Designing a nanobody against ribosomal protein uS8

The target is small ribosomal subunit protein uS8 from Candidatus Berkelbacteria: MNDPIADMFIQIQNAQNAQKKTLDVEFSKVKMAILNILKESQKINNFREIVDKRRPAVKKIEIELSQKGSLIKRISRPGRRVYVSGSRIPRPKSPRGLLILSTSEGMMTGEEARKKGLGGEIIGEVI

The starting nanobody, numbered sequentially like the target, is: EVQLQASGGGLVQAGGSLRLSCAASRSISSLDLLGWYRQAPGKQRELVASIFRSGATNYPDSVKGRFAISRDNAENTVYLQMNSLKPEDTAVYYCNTRDDDLNHFWGQGTQVTVSS

All structures and binding effects here are inferred by computation, not observed.

The first variant carries A56F in the binder's CDR2, where alanine makes no lasting target contact. The mutation is predicted to strengthen binding and becomes the reference, the best design so far. F56 packs against target strand residues Y83 and V84, probably covering surface that alanine cannot reach. Elsewhere, binder framework residues Y37 and L47 gain contacts with target S104, while binder F52 loses target T103 and binder D100 loses its salt bridge to target R81.

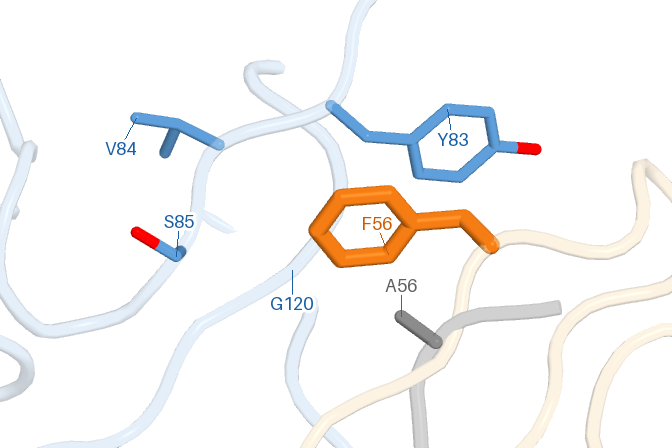
A56F beside target Y83, V84, S85 and G120, with the old side chain gray, the new one orange and target residues blue. Throughout, dashed lines are the polar contacts of just the one model drawn; a bond that most other predictions lack is treated as absent in the text.

Next comes D100E in CDR3, where the aspartate now only grazes target V30. Adding it should make binding no different, so the reference stays. Glutamate also just grazes V30, and its extra length apparently finds no new partner.

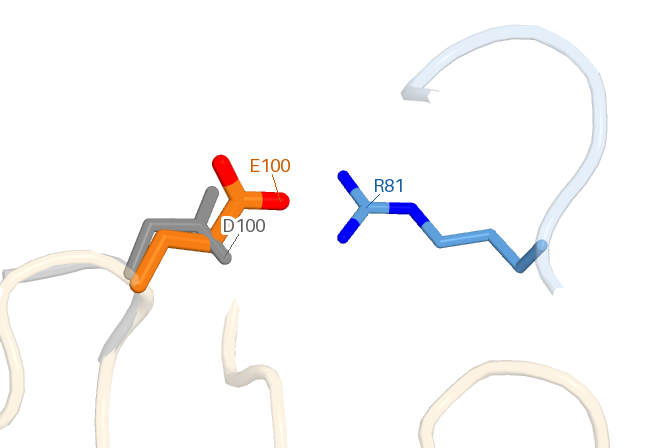
D100E with target R81.

The next variant combines F52W, D100E and H104N. Binder F52, in CDR2, rests on target Y83 and G120, while in CDR3, D100 brushes target V30 and H104 brushes target S104. The combination is a predicted gain for binding, and all three mutations carry forward. W52 keeps both contacts and adds target S102, T103 and E121. E100 forms a salt bridge with target R81, and N104 has no steady partner. The broader ring plausibly helps, but this variant cannot apportion the credit.

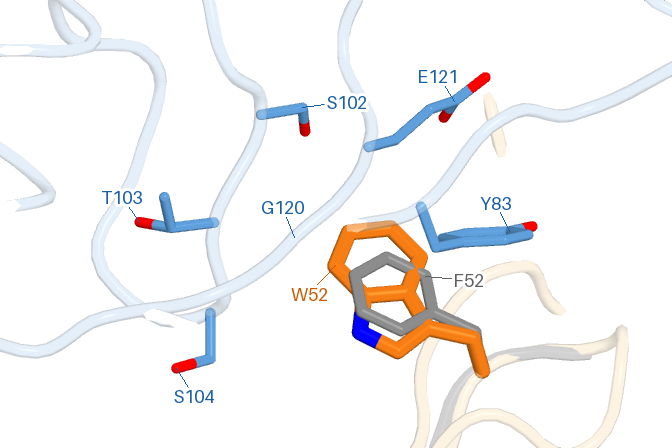
F52W among target Y83, S102, T103, S104, G120 and E121.

The binder is now changed by N58Y in CDR2 and by D101H and L102I in CDR3. N58 lightly touches target L118 and G119, D101 lightly touches target K29 and V30, and L102 packs against V30. What follows in the prediction is severe impairment of binding, and the reference stands. No reliable bound arrangement emerges. Added bulk, a lost negative charge near K29 or altered branching against the target helix could each be responsible.

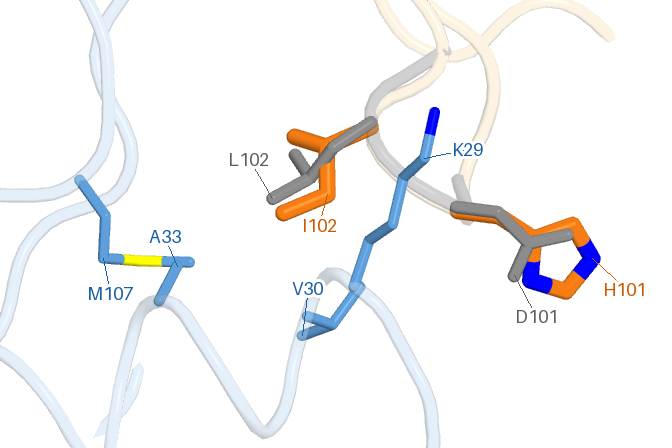
L102I and D101H near target K29, V30, A33 and M107.

W52V replaces the binder ring that spans target Y83, S102, T103, G120 and E121. It greatly weakens predicted binding and is dropped. The nanobody can no longer be placed with confidence, probably because valine is too small to span this patch.

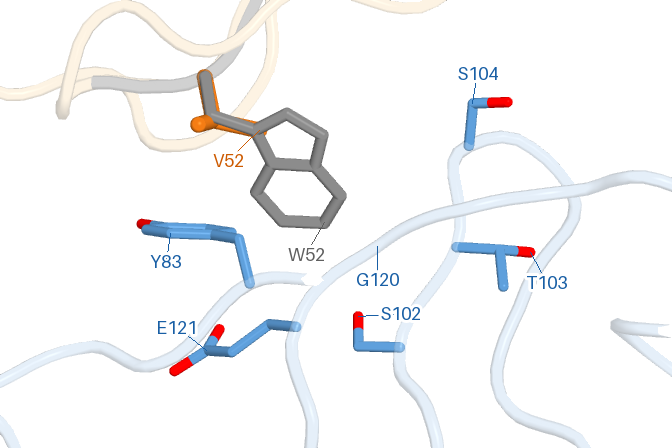
W52V laid onto the earlier design's pose, with target Y83, S102, T103, S104, G120 and E121.

Binder N103, in CDR3, hydrogen-bonds to K29 on the target helix. Introducing N103G should make binding much weaker, so asparagine stays. The modelled complex becomes uncertain. Glycine has no side chain to make that bond, and it may also loosen the loop.

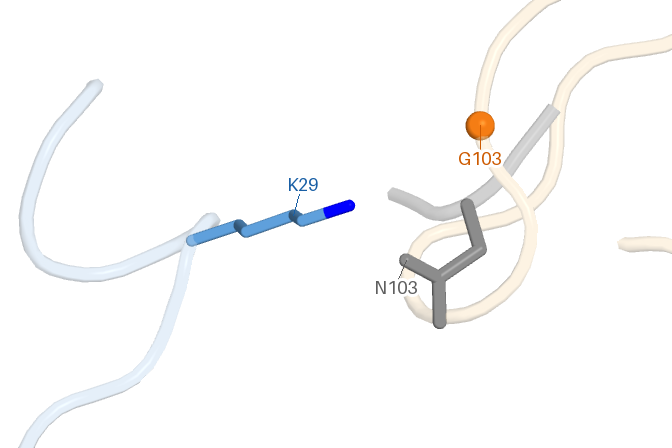
N103G with target K29.

Three CDR2 mutations come together in S50T, S54I and F56V. S50 skims target S104, S54 lies against target Y83, and F56 covers target Y83, V84 and S85. The set is a large predicted loss for binding and is discarded. T50 and I54 keep their predecessors' contacts, but V56 scarcely reaches Y83. Binder L47 also loses target S104, and W52 loses target S102 and E121. Removing the ring at 56 is a plausible cause, though it is not isolated.

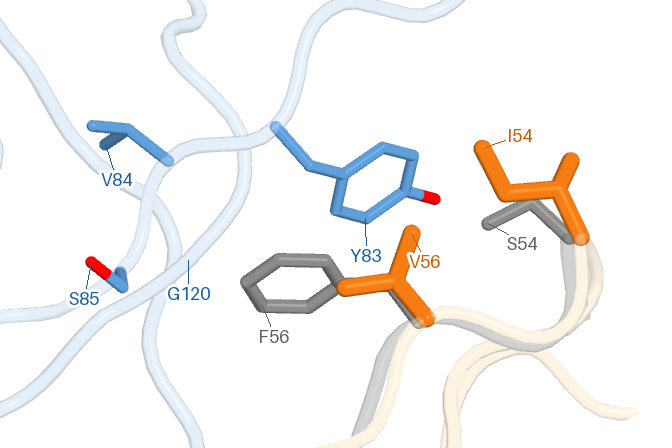
F56V and S54I near target Y83, V84, S85 and G120.

The binder is next changed by D32T in CDR1, where aspartate sits close to the like charge of target E121. The computed result is a sharp impairment of binding, and D32 stays. Threonine makes no steady target contact. Removing a repulsion might be expected to help, so the contacts do not explain this result.

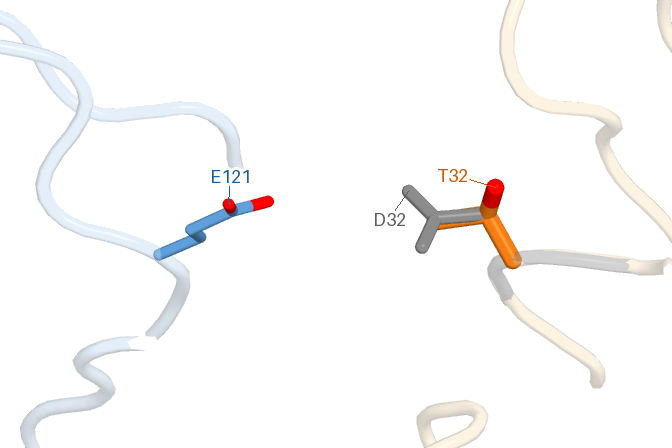
D32T with target E121.

D32E lengthens that same binder side chain near target E121. It weakens predicted binding, though less than threonine does, and is set aside. The two negative charges remain close. Since neither replacement matches aspartate, both its charge and its length may matter, perhaps for shaping CDR1.

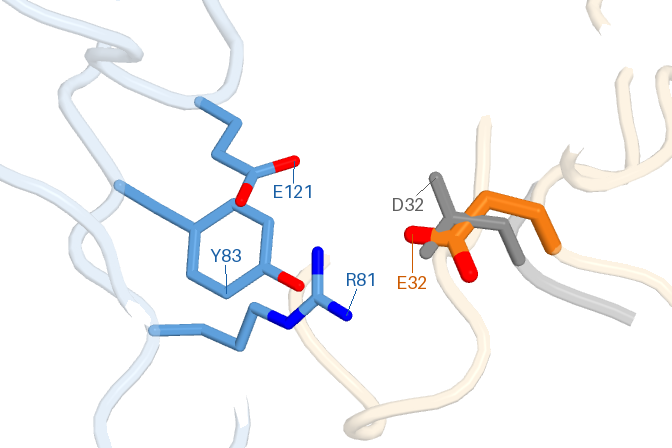
D32E with target R81, Y83 and E121.

Binder N58 makes only glancing contact with target loop residues L118 and G119. Adding N58D should make binding tighter, and this variant becomes the reference. D58 packs against G119 and hydrogen-bonds to its backbone. A carboxylate is a good acceptor for a backbone NH, which may explain the benefit with almost no change in size.

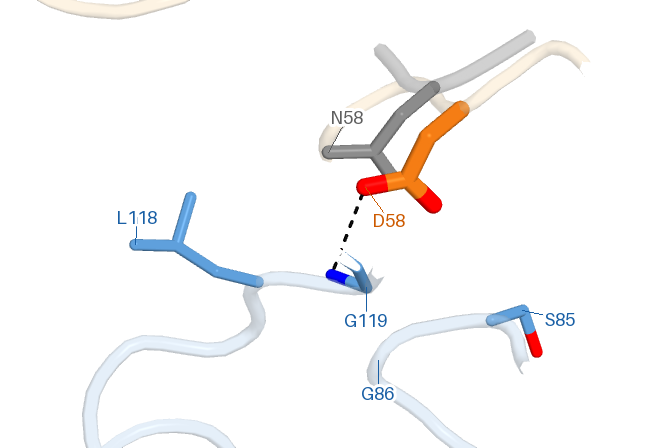
N58D beside target S85, G86, L118 and G119.

L31M alters a CDR1 residue with no persistent target contact. It is computed to be binding-neutral and is not kept. Methionine finds no partner either, so the interface probably barely registers the swap.

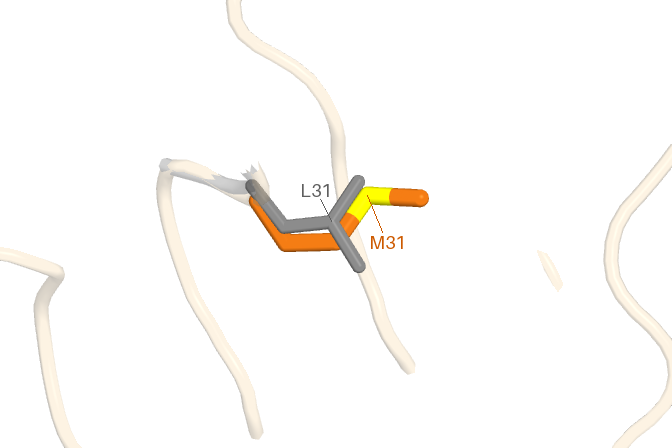
L31M, with no target residue close enough to draw.

The binder is changed by T57R at a CDR2 position that has no regular target partner. The prediction is essentially no net effect on binding, and the reference holds. Arginine also stays clear of the target. Although both its neighbours make contacts, this side chain likely points away.

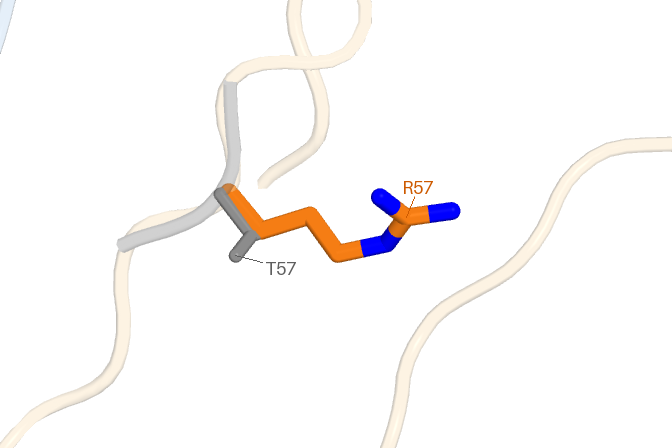
T57R, with no target residue near enough to show.

Another variant joins F56I and D58E in CDR2 with R98Q in CDR3. F56 lies on target Y83 and V84, D58 bonds to the target G119 backbone, and R98 hydrogen-bonds to target S102 and the T103 backbone. Together they greatly weaken predicted binding, and none is kept. No dependable placement results. Three contact points change at once, so the blame cannot be assigned.

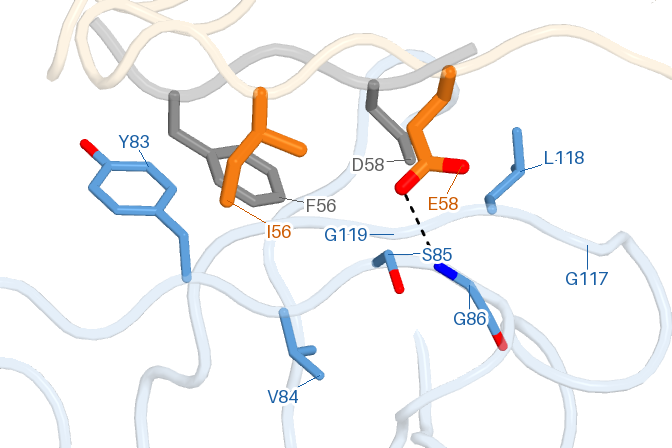
D58E and F56I near target Y83, V84, S85, G86, G117, L118 and G119.

W52F restores the binder's original residue where tryptophan currently covers target Y83, S102, T103 and G120. This should make binding weaker, so tryptophan stays. Phenylalanine holds Y83 and G120 but loses S102 and T103. With this position isolated, the predicted order is tryptophan, phenylalanine, then valine, suggesting that ring area matters.

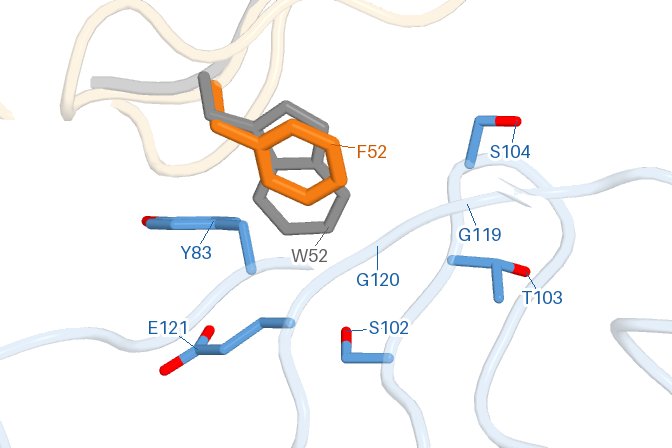
W52F among target Y83, S102, T103, S104, G119, G120 and E121.

R98N shortens the binder side chain that bonds to target S102 and the T103 backbone. It is a major predicted loss for binding and is not adopted. The bound position becomes unreliable. Asparagine can form hydrogen bonds, but probably lacks the reach and multiple donors that arginine offers here.

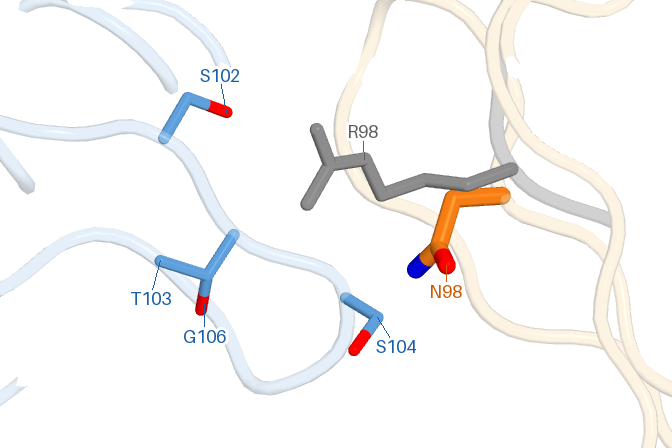
R98N with target S102, T103, S104 and G106.

The binder is changed by W52H, F56V and N103D. W52 covers target Y83, S102, T103 and G120, F56 rests on target Y83 and V84, and N103 bonds to target K29. What follows is a steep impairment of predicted binding, and the reference remains. No trustworthy complex emerges. Shrinking both aromatic residues fits the earlier losses, but the effect of aspartate near K29 cannot be separated out.

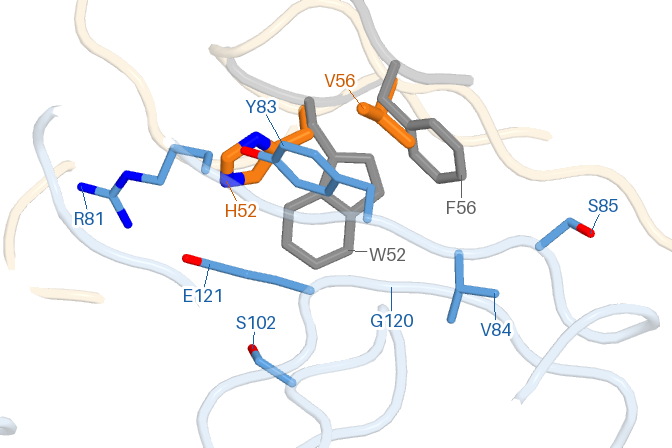
W52H and F56V laid onto the earlier design's pose, with target R81, Y83, V84, S85, S102, G120 and E121.

The best design overall carries F52W, A56F, N58D, D100E and H104N. It is predicted to bind far better than the start, with moderate confidence in the modelled interface.

Its sequence is: EVQLQASGGGLVQAGGSLRLSCAASRSISSLDLLGWYRQAPGKQRELVASIWRSGFTDYPDSVKGRFAISRDNAENTVYLQMNSLKPEDTAVYYCNTRDEDLNNFWGQGTQVTVSS

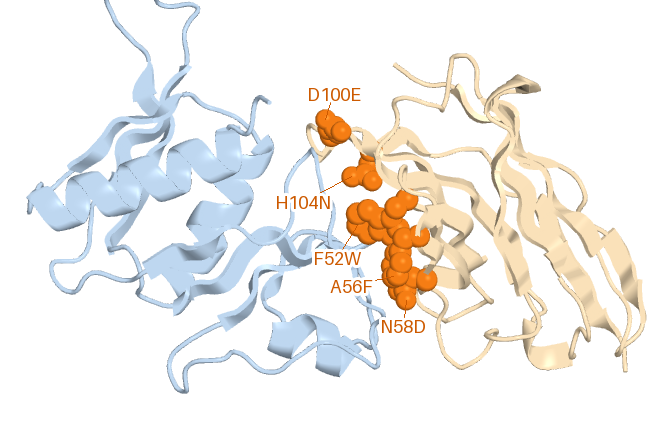
The final complex, with the target pale blue, the binder pale orange and side chains that differ from the start as orange spheres.

For this target, the predictions favor large aromatic residues around its Y83: tryptophan at binder 52, reaching target S102, T103 and G120, and phenylalanine at binder 56, reaching target V84. They favor specific hydrogen-bonding partners too: aspartate at 58 for the target G119 backbone, arginine at 98 for target S102 and T103, and asparagine at 103 for target K29. Binder D32 is preferred despite the neighbouring charge.

Binder L33, Y37 and L47 against target S104, S54 against Y83, L102 against V30 and the E100 salt bridge to R81 complete the modelled interface, though their individual value is not established. The predictions disfavor shrinking the aromatic residues, shortening R98, removing the side chain at 103 and swapping D32 for threonine or glutamate, and they show no benefit from the mutations tried at 31 and 57.